# A minibinder on the C-terminal helices of a MarR regulator

The surface covered by the binder lay near the C-terminus of a MarR-family transcriptional regulator from Hyphomicrobiales. It consisted of two helical stretches and the short loop between them, and it mixed hydrophobic side chains with several arginines. All structures and binding outcomes described here were computed, and none came from an assay.

Target sequence: MIDIDPQHARLSGDETLPEVGLGLLLREADQSFNRLLRGKLAEHGVTFGQFQHLRHLWAEDGLTQVEISRRIGIEKASSTSIVESLERAGWILRERDGSDRRKIRIVLTADGRGLEARLWDCARDTNRVAAQGFRPAEMAALFAGLTRVIENLKAGR

Starting binder: MSLEILKAIIFFLAEFFPPEDFEEDVKELFKIVREAERSGPGSSEDIRSRVRDFTDRATEAYDRRR

Predicted starting complex, target first:
Amino acid sequence: MIDIDPQHARLSGDETLPEVGLGLLLREADQSFNRLLRGKLAEHGVTFGQFQHLRHLWAEDGLTQVEISRRIGIEKASSTSIVESLERAGWILRERDGSDRRKIRIVLTADGRGLEARLWDCARDTNRVAAQGFRPAEMAALFAGLTRVIENLKAGR
Amino acid sequence: MSLEILKAIIFFLAEFFPPEDFEEDVKELFKIVREAERSGPGSSEDIRSRVRDFTDRATEAYDRRR
Repeated sequence: MIDIDPQHARLSGDETLPEVGLGLLLREADQSFNRLLRGKLAEHGVTFGQFQHLRHLWAEDGLTQVEISRRIGIEKASSTSIVESLERAGWILRERDGSDRRKIRIVLTADGRGLEARLWDCARDTNRVAAQGFRPAEMAALFAGLTRVIENLKAGR
Repeated sequence: MSLEILKAIIFFLAEFFPPEDFEEDVKELFKIVREAERSGPGSSEDIRSRVRDFTDRATEAYDRRR
């Protein structure tokens, strides 16, 4: 029998409204992952924003600040203060491009390069926690599913 | 699905799961990536087809556990 009381229009059990939608789950997963990662990074005196910049530089050294901020998905203004903090820490230098002197490229120092192993351990530990209880095929399906969601949203269809 | 994403999956699985836990569909994914690296860029169409097959089988296996 259908409940006709409008003020109790919420259905019982499995018919509860999806208060936990896809967007909310994605946000909560990201925030939960980053909260744990931030705690581990802090033990090494590294902020999350610094780690985000370093990750991209370890993968491809010599990026411009615009390129890094674009890859991270943050505003250029937010990247400016983080880059300054990385330079103060002695982990990066700013250099002019040899072929285009108008471009300023951000280059790892030996100390900045040397952080990779330790900070990679922070990311590894966080991923290990996140993967608890999964079977390999379930994890692979999660990756594939998230990739499809991203592709669908980029296409806007 | 790009080869880059397939490699990310493989690296994650190799890092965080013991090999004896790998299901047959997962073992096939490792094989697909290995073949793609050997063949180079010309295997993109074949890779997409095999990835689709993997995704379909992985989804079916996941549903059976529910």

The binder had 66 residues in three helices; residues below that are numbered 120 or higher all belong to the target. Each mutant was built from, and compared with, the best design up to that point, called the reference.

## Helix 1 and its flanking loops

F16V shortened a helix 1 phenylalanine that lay against the target's R124, N127 and R128. The mutant's predicted hold on the target was about as strong as the reference's, and the substitution was not kept. Valine still reached N127 and R128, but not R124. The binder's E15 traded its salt bridge to R124 for a backbone hydrogen bond with R128, and F17 left A131. These changes may have roughly balanced.

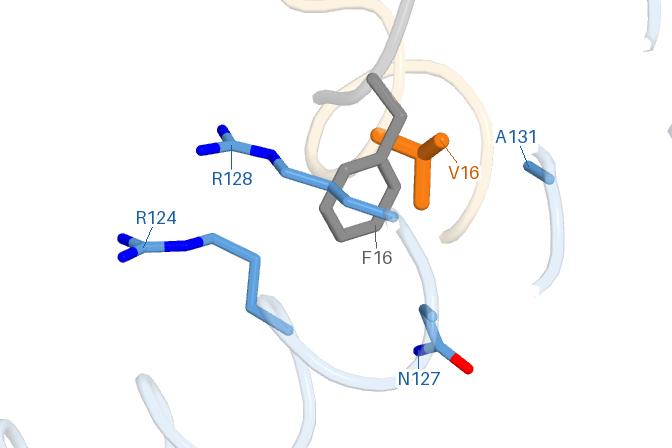
F16V beside target R124, N127, R128 and A131, with the old side chain gray, the new one orange and target residues blue. Only one of the repeated predictions is pictured each time, with dashes for its possible hydrogen bonds; some don't hold up in repeat predictions, and the text doesn't count them.

F17Y+P18E+P41I replaced a helix 1 phenylalanine touching the target's A131, F134, P136 and M139, plus two loop prolines with no lasting contact. With these substitutions, the binder was predicted to hold the target more firmly, and it became the reference. Y17 lay along F134, R135 and P136 and hydrogen-bonded to the F134 backbone, while E18 and I41 stayed clear. A hydroxyl that finds a loop's backbone is a plausible source of the gain, although the three changes were not separated.

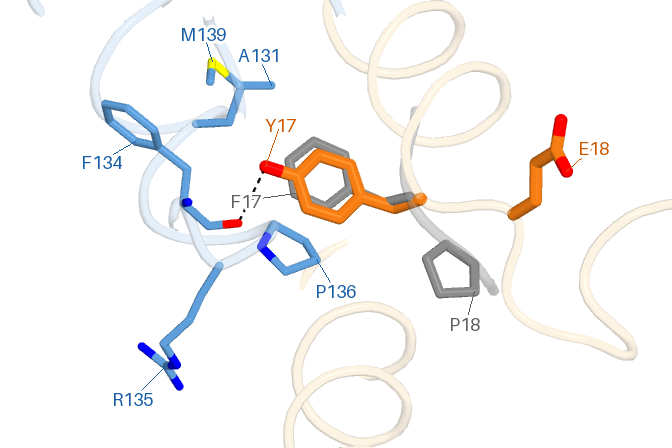
F17Y and P18E with target A131, F134, R135, P136 and M139.

S2P+L13I changed an N-terminal serine that made no regular contact and a helix 1 leucine resting on the target's P136. For this binder, the pair helped predicted binding and was carried forward. I13 remained on P136, and P2 met T147. Proline may have both added surface and stiffened the terminus, but its share could not be distinguished from isoleucine's.

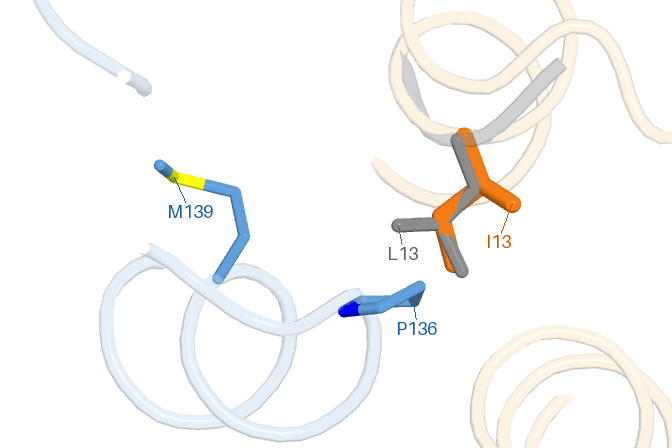
L13I with target P136 and M139.

## Helix 3, the N-terminus and nearby positions

E45P replaced a helix 3 glutamate that lay away from the target. It neither helped nor hurt computed binding, so the reference stood. Proline made no contact either, and its position near the start of the helix probably made it easy to accommodate.

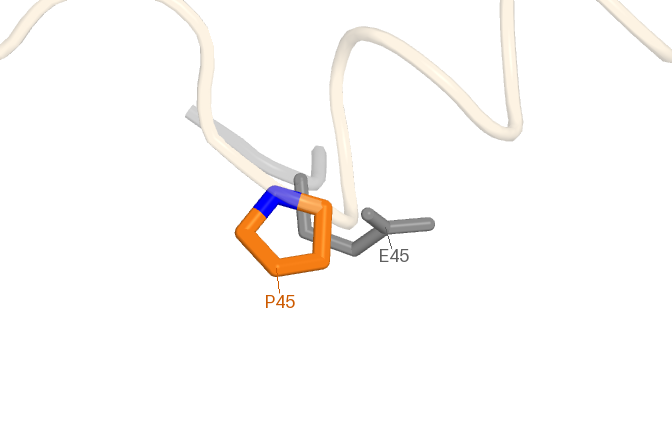
E45P, with no target residue near enough to draw.

I5T changed a helix 1 isoleucine that leaned on the target's T147. In this mutant the modelled interaction was stronger than in the reference, which it replaced. Threonine stayed against T147, hydrogen-bonded to it and also touched F143. It probably suited this spot because it kept isoleucine's branched shape while offering a hydroxyl to a polar neighbor.

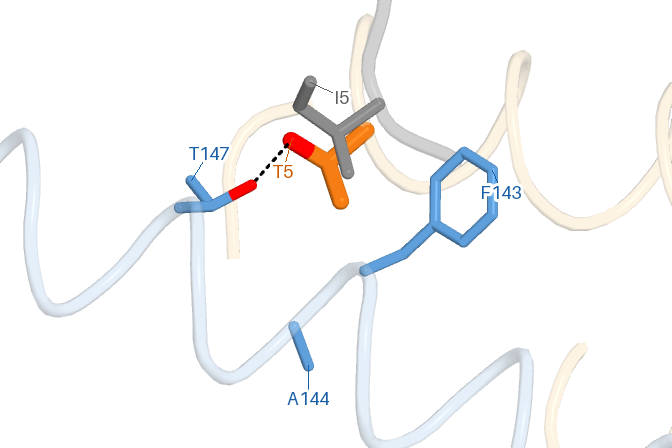
I5T with target F143, A144 and T147.

D21E lengthened a loop aspartate that, by this stage, had no persistent target contact. The binder was predicted to hold on about as firmly, and D21 was retained. Glutamate also found no partner, consistent with a conservative change outside the interface.

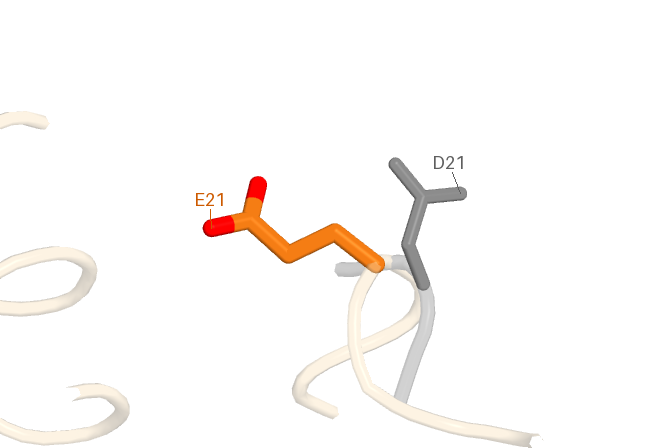
D21E, with no target residue within drawing range.

D63Y replaced a helix 3 aspartate that formed a salt bridge with the target's R135. The substitution hindered predicted binding and was dropped. Tyrosine lay against R135 and hydrogen-bonded to it, but this apparently did not make up for the lost charge pair.

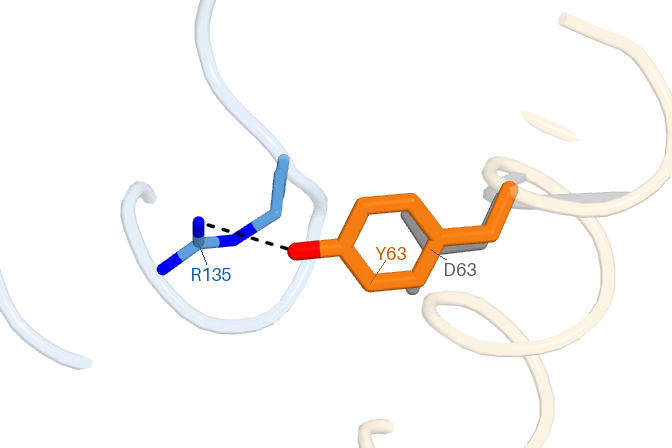
D63Y beside target R135.

P2I+F16R removed the proline touching the target's T147 and E151 and the phenylalanine spanning R124, N127 and R128. The combination hurt computed binding and was set aside. I2 only grazed T147 and E151, R16 touched just R128, and the binder's Y17 slipped off R135. A positive charge among target arginines may have been costly, as may the looser terminus.

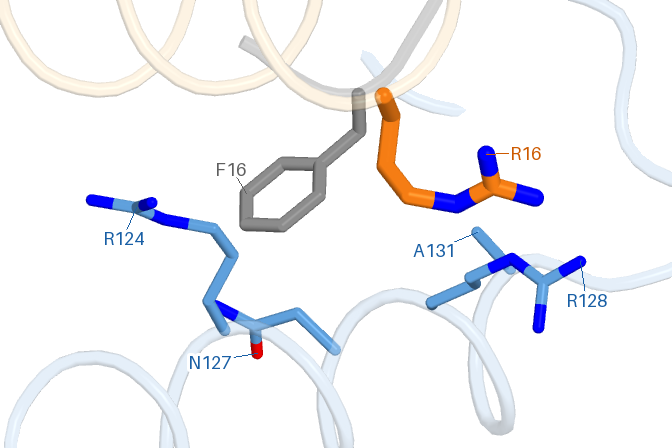
F16R with target R124, N127, R128 and A131.

D63E extended the aspartate paired with the target's R135 by one carbon. Predicted binding was about as strong as in the reference, which kept D63. Glutamate preserved the salt bridge and also rested against R135, suggesting that charge mattered more here than length.

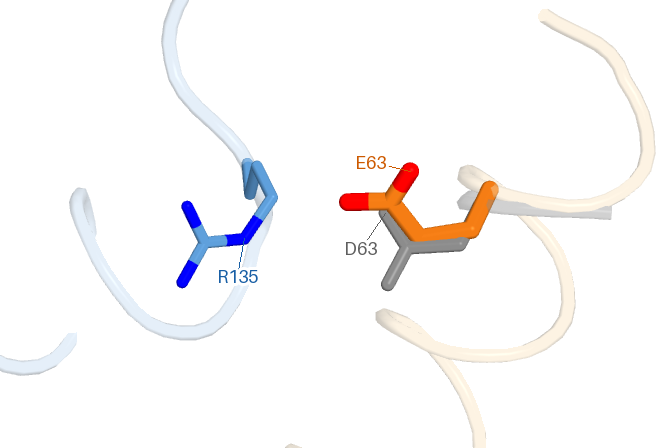
D63E beside target R135.

D63F put phenylalanine in place of the same salt-bridging aspartate. The binder held the target less firmly in the prediction, and the change was discarded. F63 touched R135 without any polar bond, and the binder's Y17 picked up M139. Both aromatic residues had fallen short where both acids served, which pointed to a preference for negative charge.

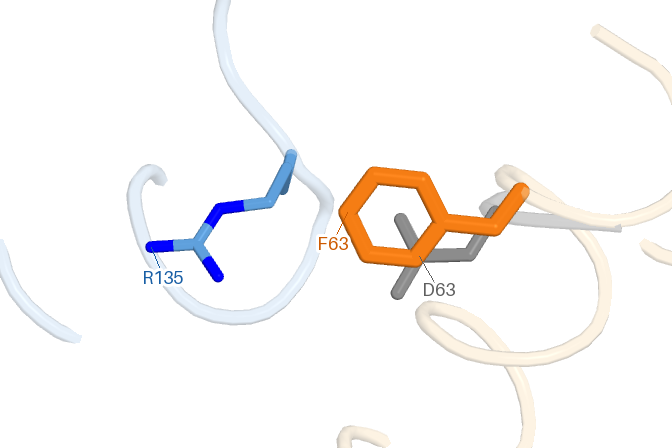
D63F beside target R135.

## The middle and far end of helix 1

I13Y enlarged the isoleucine seated on the target's P136. For this binder, it severely hindered predicted binding and was not adopted. Tyrosine still touched P136, so the contacts alone did not explain the loss. The ring may have been too bulky for a space that accepted leucine and isoleucine.

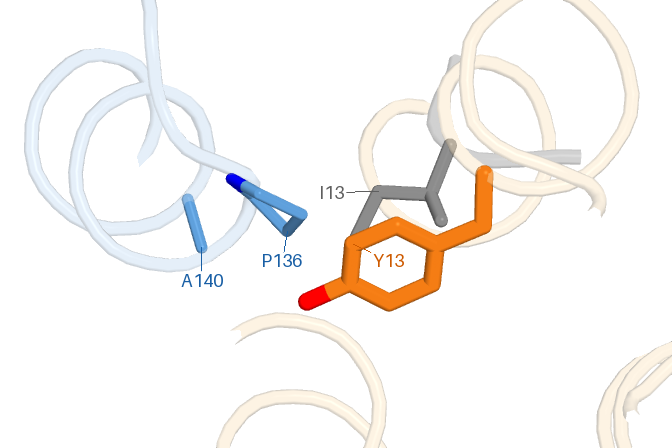
I13Y with target P136 and A140.

M1W+F12I+I13Y altered the methionine on the target's A144, the phenylalanine lying across N127, A131, M139 and F143, and the isoleucine on P136. Together they hurt computed binding badly and were rejected. The mutant could not be placed reliably on the target, so its contacts were unknown. Since I13Y had been very damaging alone, little could be concluded about the other two.

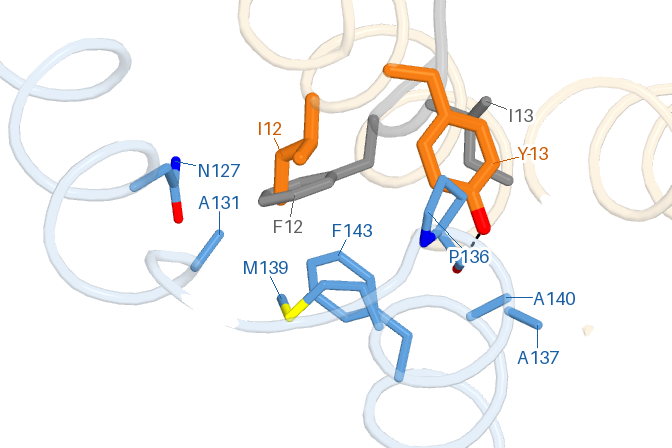
F12I and I13Y with target N127, A131, P136, A137, M139, A140 and F143.

F12Q+E15R replaced that broadly contacting phenylalanine and a glutamate that touched the target's W120 and formed a salt bridge with R124. The modelled interaction was far weaker than in the reference, which remained unchanged. Q12 kept M139 and F143 but lost N127 and A131, while R15 lay against W120 and R124, bringing like charges together. Lost hydrophobic coverage and repulsion could both have contributed.

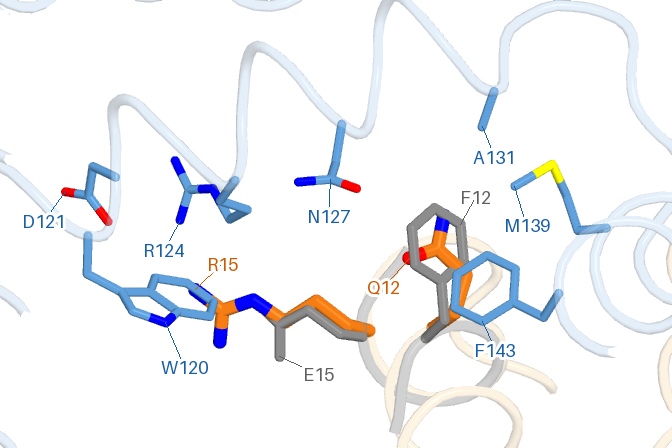
F12Q and E15R with target W120, D121, R124, N127, A131, M139 and F143.

E15R+E18L removed the glutamate paired with the target's R124 and a loop glutamate that only brushed it. The binder was predicted to hold less firmly, and neither substitution was kept. Neither new residue stayed in touch with the target, although Y17 gained M139. Removing negative charge near R124 was a likely cause.

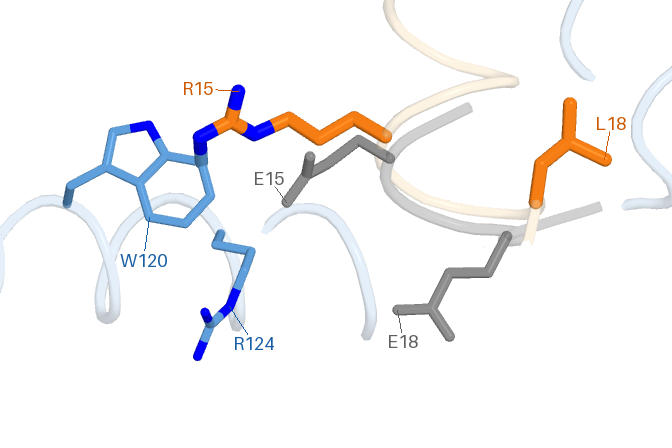
E15R and E18L with target W120 and R124.

Y17H+E18V changed the tyrosine that lined the target's F134, R135 and P136 and hydrogen-bonded to the F134 backbone, along with the glutamate skimming R124. The pair hindered predicted binding and was dropped. H17 reached only P136, V18 made no contact, and the binder's F12 lost A131. Histidine was probably too short to reproduce the hydrogen bond, though E18V may have shared responsibility.

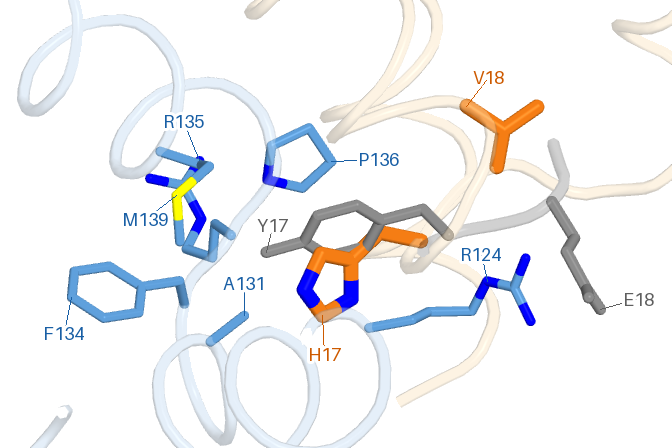
Y17H and E18V with target R124, A131, F134, R135, P136 and M139.

M1L+F16D+E18L replaced the methionine on the target's A144, the phenylalanine over R124, N127 and R128, and the glutamate near R124. The set hurt computed binding and was not retained. L1 kept A144, D16 formed a salt bridge with R128, L18 was out of contact, and Y17 gained M139. The new charge pair may not have repaid the lost nonpolar contact at position 16, but the other substitutions left this uncertain.

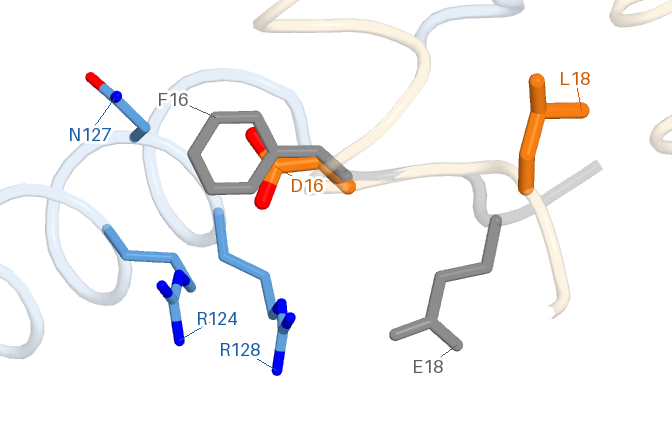
F16D and E18L with target R124, N127 and R128.

## Helix 2 and the edges of the interface

D25W changed a helix 2 aspartate that did not engage the target. The mutant's predicted hold was about as strong as the reference's, so D25 stayed. Tryptophan made no lasting contact either, which presumably left its large surface unused.

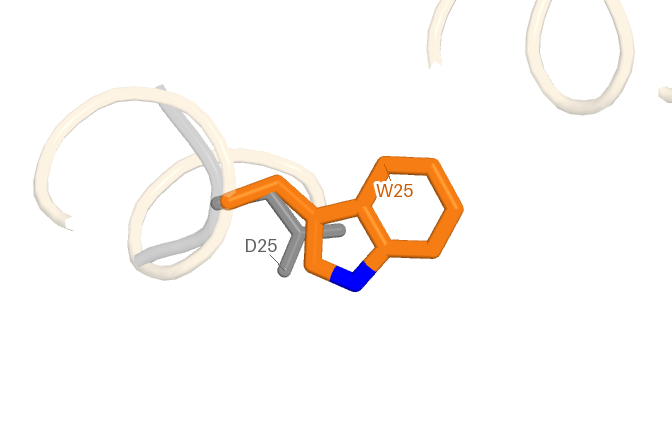
D25W, with no target residue close enough to show.

M1T+E18I replaced the methionine touching the target's A144 and the glutamate at the fringe of R124. With both, the binder held less firmly in the prediction and was discarded. Neither new residue contacted the target, and the binder's P2 left T147. The N-terminus may have loosened, although losing E18's charge could also have mattered.

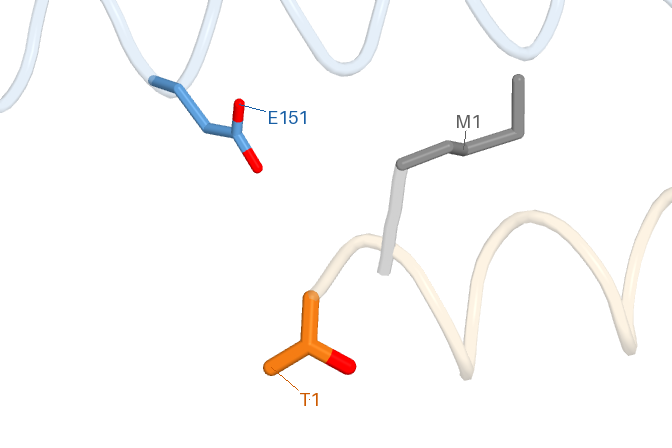
M1T with target E151, the old binder laid onto the new pose.

P2M+E15R+D63E changed the proline on the target's T147 and E151, the glutamate against W120 and R124, and the aspartate paired with R135. The combination hindered predicted binding and was not kept. M2 touched only E151, R15 only W120, and the binder's T5 lost F143. E63 kept its salt bridge, E18 formed one with R128, and F16 reached W120. Because D63E alone had been neutral, the loss probably arose at position 2, position 15 or both.

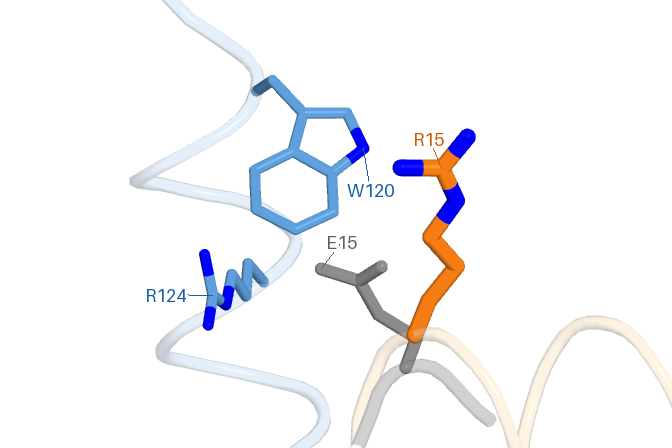
E15R with target W120 and R124.

## The whole interface

The best design overall carried S2P+I5T+L13I+F17Y+P18E+P41I. It was predicted to bind far better than the starting binder, with a confidently modelled interface.

Final binder: MPLETLKAIIFFIAEFYEPEDFEEDVKELFKIVREAERSGIGSSEDIRSRVRDFTDRATEAYDRRR

Helix 1 ran along the target from T147 to W120. On helix 3, T55, A58, T59 and Y62 covered the target's R135 to A137, with T59 hydrogen-bonded to the A137 backbone. The starting contacts from helix 2 were gone, suggesting that the binder had shifted its seating.

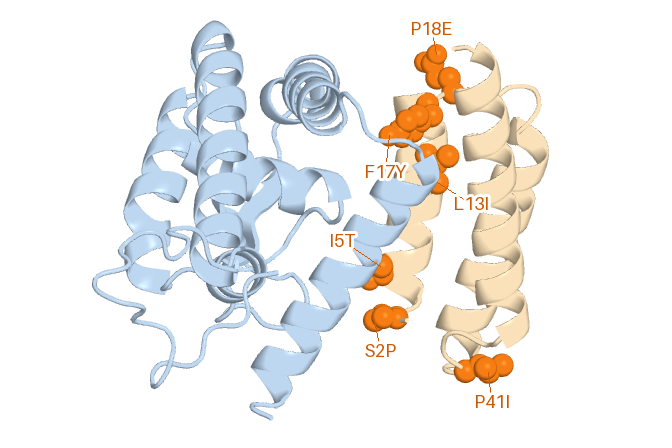
The final complex, with the target pale blue, the binder pale orange and side chains that differ from the start as orange spheres.

## What the target wants from a binder

The predictions favored a hydrophobic center on helix 1, with A8, I9 and F12 against the target's F143 and a compact aliphatic residue at position 13 on P136. Around it, they favored hydroxyls with partners: threonine at position 5 for T147, and tyrosine at 17 for the F134 backbone. Acidic residues suited the arginines, with aspartate or glutamate at 63 for R135 and glutamate at 15 for R124. Position 16 accepted phenylalanine or valine. M1, P2 and E18 appeared worth keeping, although the evidence for them, as for F12, E15 and Y17, came from combined substitutions.

The clearest things to avoid were tyrosine at position 13 and aromatic residues at 63. Mutants with arginine at 15 or 16, facing the target's own arginines, also had weaker predicted binding, though always alongside other changes. Substitutions away from the target, at positions 21, 25 and 45, made little predicted difference.